Target, a YbaK/aminoacyl-tRNA synthetase-associated domain-containing protein from the Patescibacteria group: MSVSKKVLAYLDGKKVKYEVVPHRKVFTAYDLAQTLGEELNKIAKTLLVKVELPELKKSGKYYVVAVPASYRVDPAKIKKQLKAARVELAPERVFKQLGIEPGALSPFAGMHQLELLLDKTLLRTKKAIVRAGSLTESLRVAVKDLHKMEKAKVGVFGGKVAGLKLQVKVQKAKRKRGSGKGKKKGRKGKR

Starting design, a 64-residue minibinder: MKTKEEVEEAIIEYPLKNQETYPDEYTRKEAMKEFKKFMKKYGGFSKKEKAEFFFLFVDLKGIQ

In silico complex, binder last:
Amino acid sequence: MSVSKKVLAYLDGKKVKYEVVPHRKVFTAYDLAQTLGEELNKIAKTLLVKVELPELKKSGKYYVVAVPASYRVDPAKIKKQLKAARVELAPERVFKQLGIEPGALSPFAGMHQLELLLDKTLLRTKKAIVRAGSLTESLRVAVKDLHKMEKAKVGVFGGKVAGLKLQVKVQKAKRKRGSGKGKKKGRKGKR
Amino acid sequence: MKTKEEVEEAIIEYPLKNQETYPDEYTRKEAMKEFKKFMKKYGGFSKKEKAEFFFLFVDLKGIQ
């Protein structure tokens, strides 16, 4: 299934440049990095989180959180920076309610009337691979453009996980199979 | 009895030990089943603490 038409329309409407990156079907950020031969720090890992704020009595608020795939998302840091009472994974039913493809959550939170929490370390990467509502096509975008288009809250939301880089290197060796598709299918949003 | 920190360390190390799995079909449902089996080794944690462990477990699998 190709990149979501809603995602492409959203990016085109924001006049954000992107490159479509085709790949085999993958569900995880680590498998995406392995399949593409990319370093984990060049992959944006996204989670949908529920944040319970003290001033919101009835229900929490949902956020998309983006960190480098080499990082863990740290709910304690999110809790502290948002002054939240509680931070947890969004229930699986919320993906269906928002029309989000599981495994393909994009950082384009504004499409769903959500806010993006963008880890500041990801801004050190010029271009990142992001999911875009597809298990077989991802997007390469400038992280500065992601920050600006989403008016993201920038902060410290993740931290390194020692040993994770070693796992990806082993998986790359095992997962490097045959011809990747010829991949020069850039699709550019004009600025 | 294990501390919260010891369980968190075990979760971090879990992906290193079990990387032979087939991530192509590794979903949130599969992660939940695997997490429940993993947590059978650890008693005495609240629902809140288990939710925190699950957050870490899912995150370290790279599930989006």
């Amino acid at each position: 299934m190709s990149v979501s038409k809603k995602v492409l329309a959203y990016l085109d409407g924001k006049k954000v440049k992107y490159e479509v990156v085709p790949h085999r079907k993958v569900f995880t950020a680590y498998d995406l990095a392995q399949t593409l031969g990319e370093e984990l720090n060049k992959i944006a890992k996204t989670l949908l989180v529920k944040v319970e704020l003290p001033e919101l009595k009835k229900s929490g608020k949902y956020y998309v959180v983006a960190v480098p795939a080499s990082y863990r998302v740290d709910p304690a840091k999110i809790k502290k920076q948002l002054k939240a009472a509680r931070v947890e994974l969004a229930p699986e039913r919320v993906f269906k309610q928002l029309g989000i493809e599981p495994g393909a959550l994009s950082p384009f939170a504004g499409m769903h009337q959500l806010e993006l929490l963008l880890d500041k370390t990801l801004l050190r990467t010029k271009k990142a691979i992001v999911r875009a509502g597809s298990l077989t096509e991802s997007l390469r975008v400038a992280v500065k453009d992601l920050h600006k288009m989403e008016k993201a809250k920038v902060g410290v939301f993740g931290g390194k996980v020692a040993g994770l880089k070693l796992q990806v290197k082993v998986q790359k060796a095992k997962r490097k199979r045959g011809s990747g598709k010829g991949k020069k299918k850039g699709r550019k949003g004009k600025r | 009895m294990k501390t919260k920190e010891e369980v968190e360390e075990a979760i971090i190390e879990y992906p290193l030990k079990n990387q032979e799995t087939y991530p192509d079909e590794y979903t949130r449902k599969e992660a939940m089943k695997e997490f429940k089996k993993f947590m059978k080794k650890y008693g005495g944690f609240s629902k809140k603490e288990k939710a925190e462990f699950f957050f870490l477990f899912v995150d370290l699998k790279g599930i989006q």

The target site combined a largely hydrophobic patch (L47, V49, V73, P75 and L89), the basic residues K45 and R72, and a loop around F27. The binder met it with its third helix, the start of its second, and two loop segments. All structures and outcomes here were computed, and none was measured. Each mutant was compared with the baseline, the best design up to that point.

## Mutant 1: E25Y/L56Q/D59I

Binder E25 lay against target F27, and binder L56 against target R72. In the third helix, D59 formed a salt bridge with target K45, hydrogen-bonded to Y30, K45 and V73, and touched L47 and R72.

At first pass, the substitutions seemed to hurt predicted binding severely. No reliable pose emerged. Isoleucine cannot form a salt bridge, a plausible cause, though the other changes may have contributed.

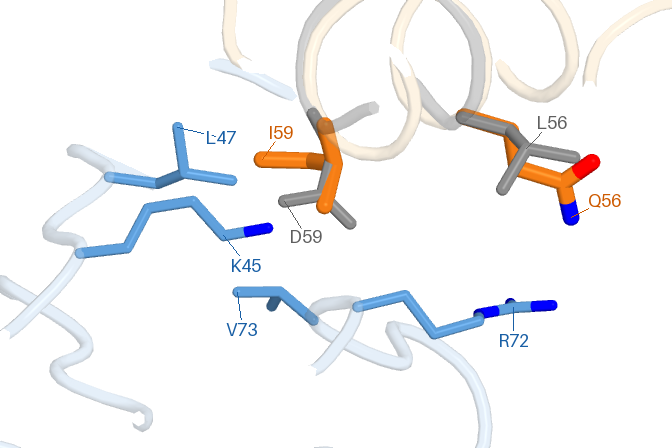
D59I and L56Q laid onto the baseline pose near target K45, L47, R72 and V73, with old side chains gray, new ones orange and target residues blue. Dashes in these pictures mark polar contacts in a single prediction; some don't hold up in repeat predictions, and the text doesn't count them.

## Mutant 2: Q19Y/T27I/D59K

Binder Q19 had no steady partner, T27 rested on target F27, and D59 paired with target K45.

With these substitutions, the binder ranked far below the baseline in predicted binding, and its placement was uncertain. A lysine facing target K45 and R72 would probably be repelled, although D59K was not tested alone.

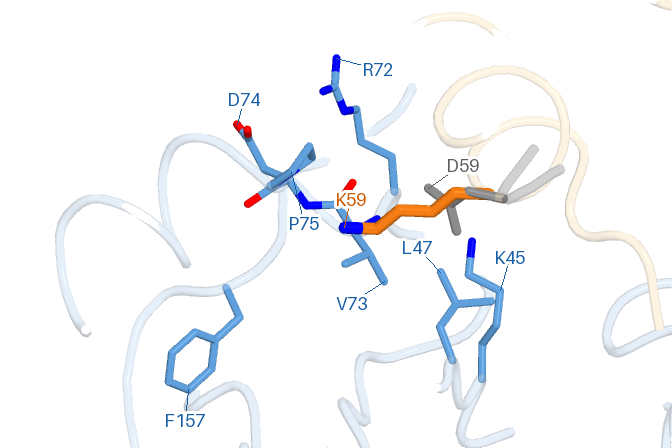
D59K laid onto the baseline pose near target K45, L47, R72 and V73.

## Mutant 3: F55S/L56S/G62M

Binder F55 sat against target L47, V49, V73, P75, E88 and L89. Its neighbor L56 touched target R72, and G62 shared a backbone hydrogen bond with target A29.

Once the substitutions were made, the modelled interaction was badly undermined. No dependable complex was found. Two small, polar serines would probably leave the hydrophobic patch poorly covered, while the effect of G62M could not be separated.

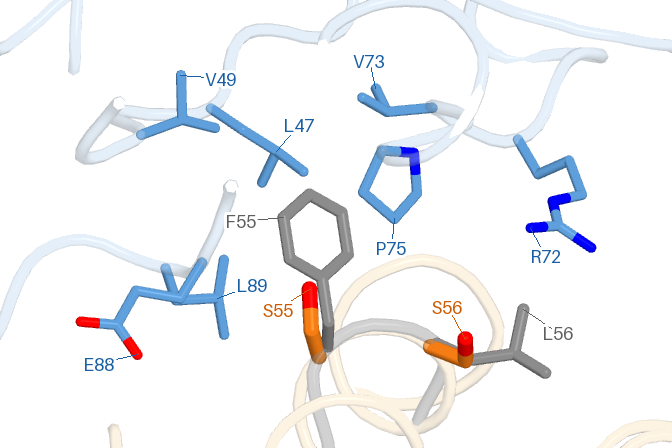
F55S and L56S laid onto the baseline pose near target L47, V49, R72 and L89.

## Mutant 4: L56K/K61D/G62A

Binder L56 contacted target R72, K61 only grazed target T28 and Y30, and G62 bonded to the backbone of target A29.

This mutant was expected to bind far less avidly than the baseline and had no credible pose. Lysine beside target R72 may have been unfavorable, or the binder's tail may have needed glycine's flexibility.

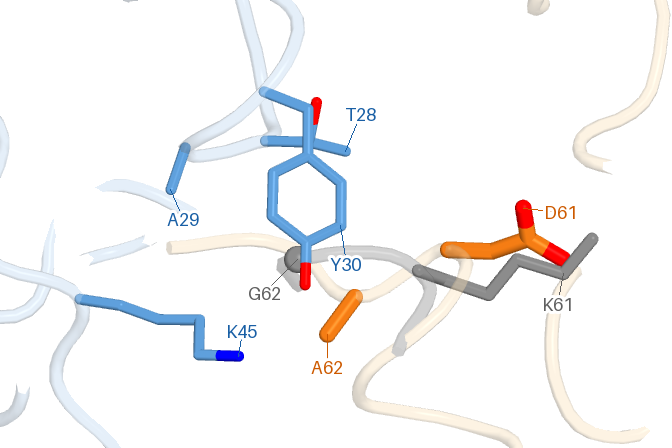
G62A and K61D laid onto the baseline pose near target T28, A29, Y30 and K45.

## Mutant 5: Q64N

The binder's last residue, Q64, leaned on target K45 and hydrogen-bonded to T46, including its backbone.

Shortening it seemed to hurt predicted binding. N64 still bonded to and touched target T46, but lost K45 and the backbone bond. Elsewhere, binder Y22 gained target T28, while binder T27 left target F27 and D59 lost its bond to target Y30. Asparagine, one methylene shorter, probably lacked glutamine's reach.

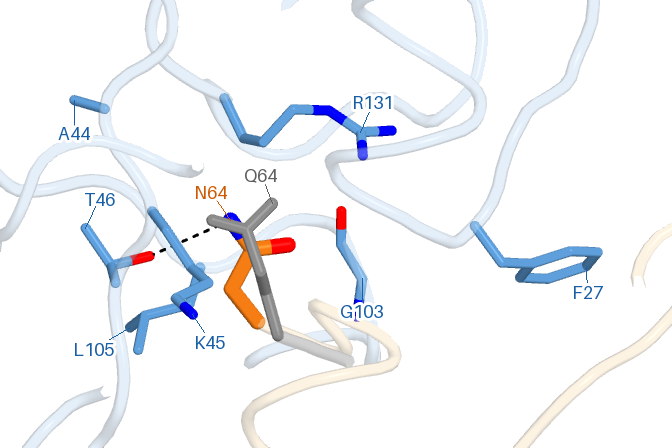
Q64N near target K45, T46, G103 and L105.

## Mutant 6: F55R

This substitution changed only binder F55, whose ring covered the target patch around L47, V49 and L89.

With F55R, the binder ranked far below the baseline in computed binding, and no pose could be trusted. The single change showed that this position mattered in its own right. Arginine probably fared poorly because its charged tip is costly to bury among aliphatic side chains.

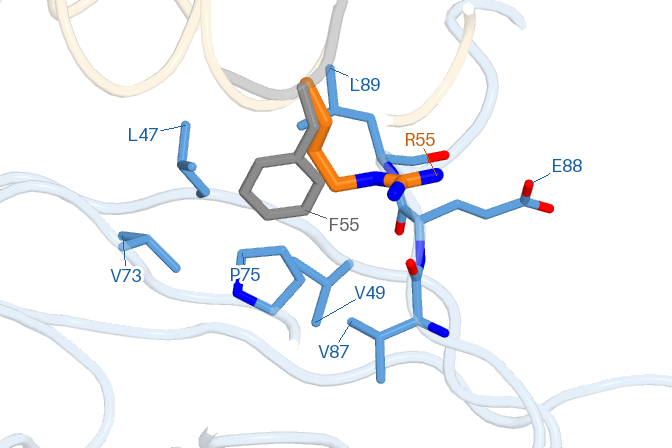
F55R laid onto the baseline pose near target L47, V49, V73 and L89.

## Mutant 7: T21I

Binder T21, in the loop after the first helix, made no persistent target contact.

Once T21I was made, the predicted interaction was preserved at about the baseline level. I21 touched target K169, but this peripheral contact apparently added little. The baseline was unchanged.

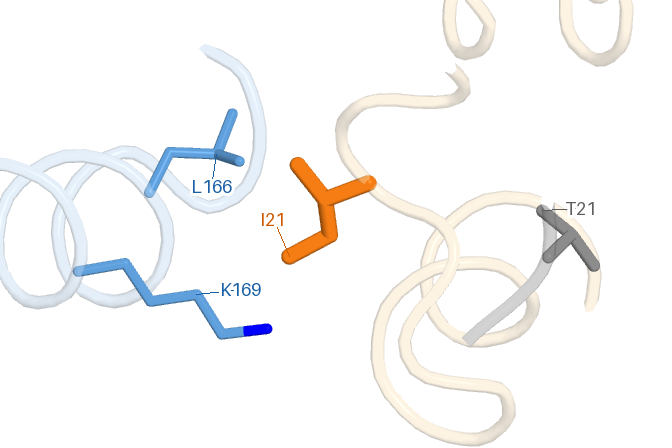
T21I near target L166 and K169, with the old binder laid onto the new pose.

## Mutant 8: F55I/G62P/I63E

Binder F55 covered the hydrophobic patch, G62 bonded to target A29, and I63 brushed target F27, T28, T46 and L47.

The mutant was predicted to bind much less avidly than the baseline, with no convincing placement. Isoleucine is hydrophobic but may not replace a broad ring. Proline also restricts the backbone and lacks an amide hydrogen, so the cause remained ambiguous.

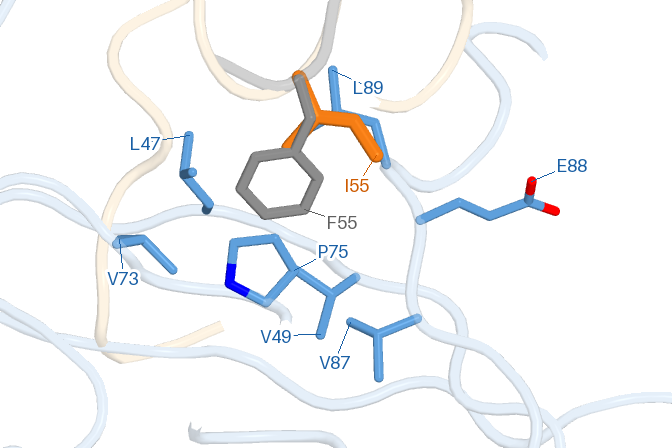
F55I laid onto the baseline pose near target L47, V49, V73 and L89.

## Mutant 9: F55K/D59P/K61A

Binder F55 and D59 engaged the target's hydrophobic patch and K45, respectively, while K61 only skimmed target T28 and Y30.

The combination appeared to hurt predicted binding greatly, and no reliable complex emerged. Lysine probably shared arginine's difficulty at position 55, while proline would remove the salt bridge and could distort the third helix.

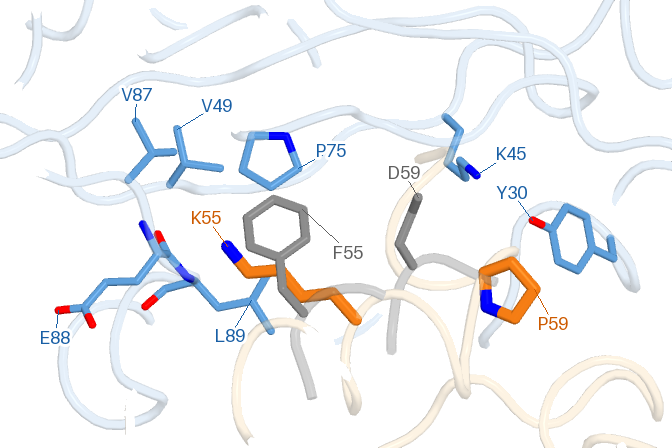
F55K and D59P laid onto the baseline pose near target K45, V49, P75 and L89.

## Mutant 10: R28H/K29R/D59Y

In the second helix, binder R28 lay on target L89 and bonded to the backbone of A90, while K29 just reached target E92. Binder D59 held the salt bridge to target K45.

With these substitutions, predicted binding fell far below the baseline, and the pose was unresolved. A bulky, neutral tyrosine may have fitted poorly between target K45 and V73, though the second-helix changes could also have mattered.

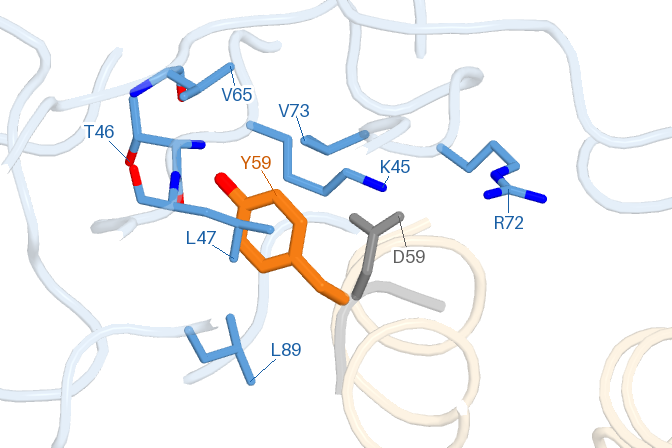
D59Y laid onto the baseline pose near target K45, L47, R72 and V73.

## Mutant 11: L56Y

Binder L56, in the third helix, had target R72 as its only steady partner.

Once L56Y was made, the modelled interaction was weakened. Y56 still lay against target R72, but the binder shifted: its R28 gained target E92 and its T27 lost target F27. Tyrosine can stack on arginine, yet here the larger side chain may have displaced the helix.

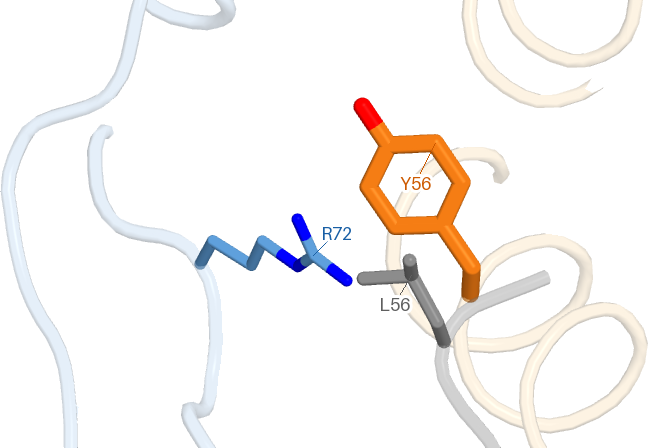
L56Y beside target R72.

## Mutant 12: D24E/D59S/Q64N

Binder D24 formed a salt bridge with target R24 but also lay near the like-charged target D31. Binder D59 paired with target K45, and Q64 bonded to target T46.

This mutant was expected to bind less avidly than the baseline. In a shifted pose, both salt bridges disappeared, E24 only grazed target K25 and F27, and N64 moved to target G103 and L105. Binder F55 lost target L47, and G62 lost target A29. S59 nevertheless kept hydrogen bonds to target K45 and V73. Unlike the other replacements at 59, serine came with a defined pose, suggesting that a small polar residue could partly substitute.

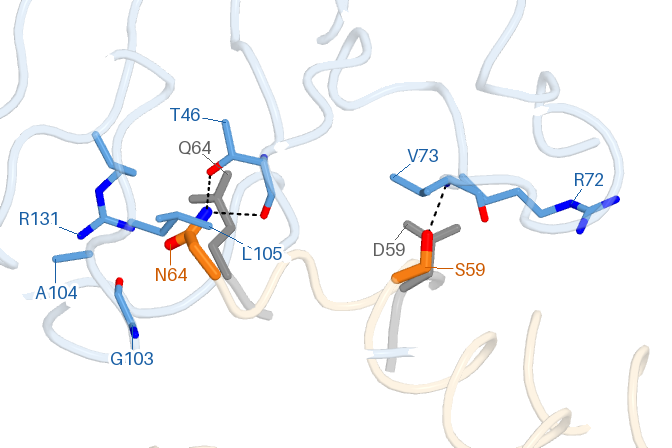
Q64N and D59S near target T46, R72, V73, G103 and L105.

## Mutant 13: P23Y

Binder P23, a loop residue, made only glancing contact with target D31 and R175.

The substitution seemed neutral for predicted binding. Y23 found no lasting partner, which probably explained why the added ring brought no benefit. The starting design remained the baseline.

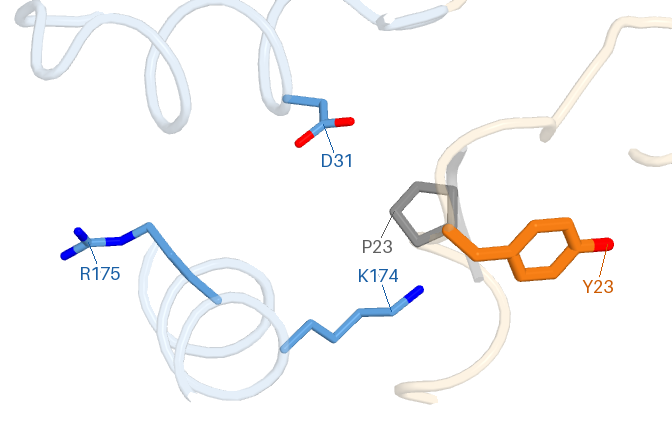
P23Y near target D31, K174 and R175.

## Mutant 14: E20L

Binder E20, in the same loop, had no consistent contact with the target.

With E20L, the binder ranked far above the baseline in predicted binding. L20 settled against target Y30 and Q167. Binder L16, T21 and Y22 also gained contacts with target G163, Q34 and D31, respectively, although D59 lost its bond to target Y30. Replacing an unpaired charge with a hydrophobic side chain probably let the loop lie closer to the target. E20L was carried forward as the new baseline.

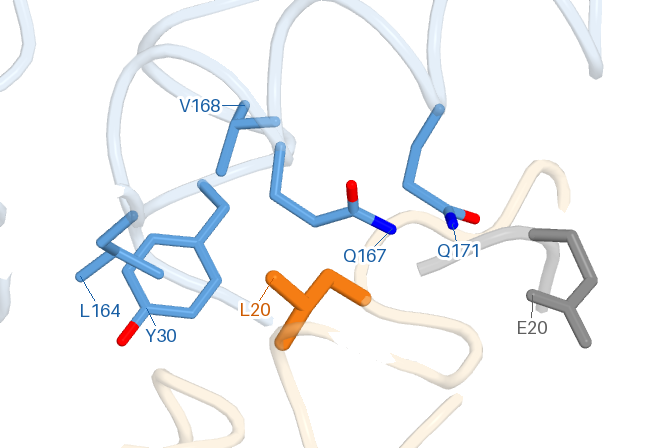
E20L near target Y30, L164 and Q167, with the old binder laid onto the new pose.

## Mutant 15: T21I/R28Y/I63P

In this baseline, binder T21 touched target Q34. Binder R28 lay against target L89 and E92 and bonded to A90, while I63 brushed target T28, T46 and L47.

Once the substitutions were made, the modelled interaction was strengthened. Y28 spread over target L89, E92 and F95, with a backbone hydrogen bond to E92. P63 met target P102, and I21 had no steady partner. The pose shifted, giving binder E8 a salt bridge with target R72, I12 a contact with target V161, and Q19 a bond to target K25, while L20 lost both its contacts.

T21I had been neutral in the starting design, so the ring contacts of Y28 and P63 were the likelier contributors, though neither was isolated. All three substitutions joined the baseline.

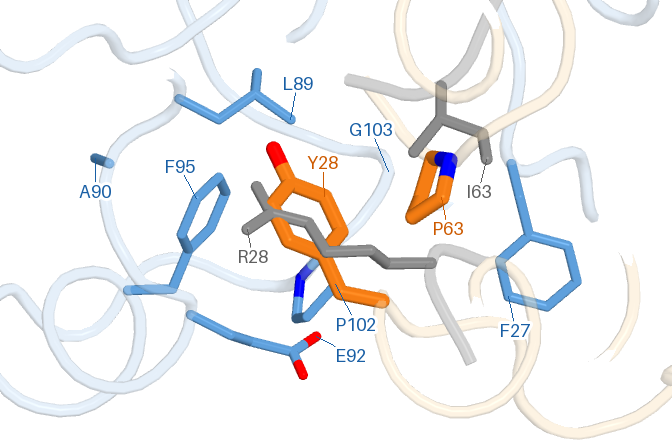
R28Y and I63P near target L89, E92, F95 and P102.

## Mutant 16: N18G/F55Q/V58F

Binder N18 lightly touched target F27, T28 and D31. Binder F55 still covered the hydrophobic patch, and V58 rested on target L89.

The mutant was predicted to bind far less avidly than the baseline and could not be placed reliably. Polar glutamine probably suited the patch poorly, and F58 may have crowded target L89.

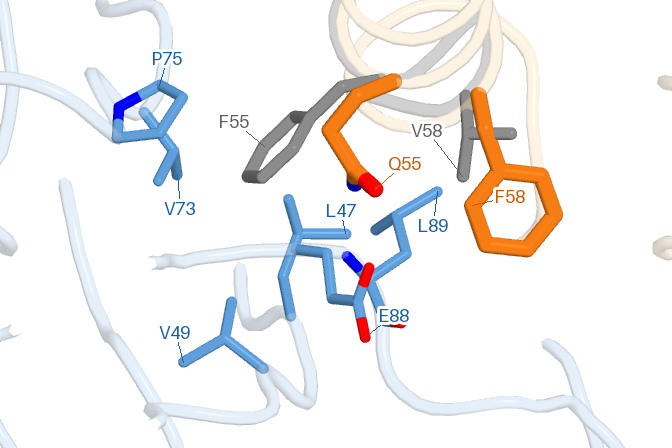
F55Q and V58F laid onto the baseline pose near target L47, V49, V73 and L89.

## What the predictions favored

The best design, E20L/T21I/R28Y/I63P, had a confidently modelled interface and far better predicted binding than the start: MKTKEEVEEAIIEYPLKNQLIYPDEYTYKEAMKEFKKFMKKYGGFSKKEKAEFFFLFVDLKGPQ

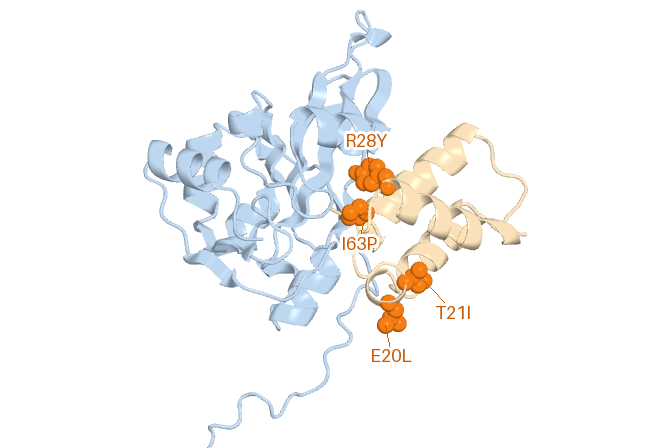
The final complex, with the target pale blue, the binder pale orange and side chains that differ from the start as orange spheres.

The predictions favored a core on the binder's third helix: phenylalanine at 55 over the target's hydrophobic patch, and aspartate at 59 against target K45. Binder F54 and V58 lay alongside on target L89. Leucine was preferred to tyrosine at 56, and glutamine to asparagine at 64.

Around this core, leucine at binder position 20 gave the largest predicted gain, although its direct contacts did not survive the later shift. Tyrosine at 28, facing target L89 and F95, and proline at 63, facing target P102, were favored as part of a combination. Positions 21 and 23 tolerated change.

The clearest thing to avoid was a positive charge at binder position 55. Other replacements of F55, bulky or basic residues or proline at 59, and replacements of G62 also accompanied large predicted losses, but only alongside other substitutions.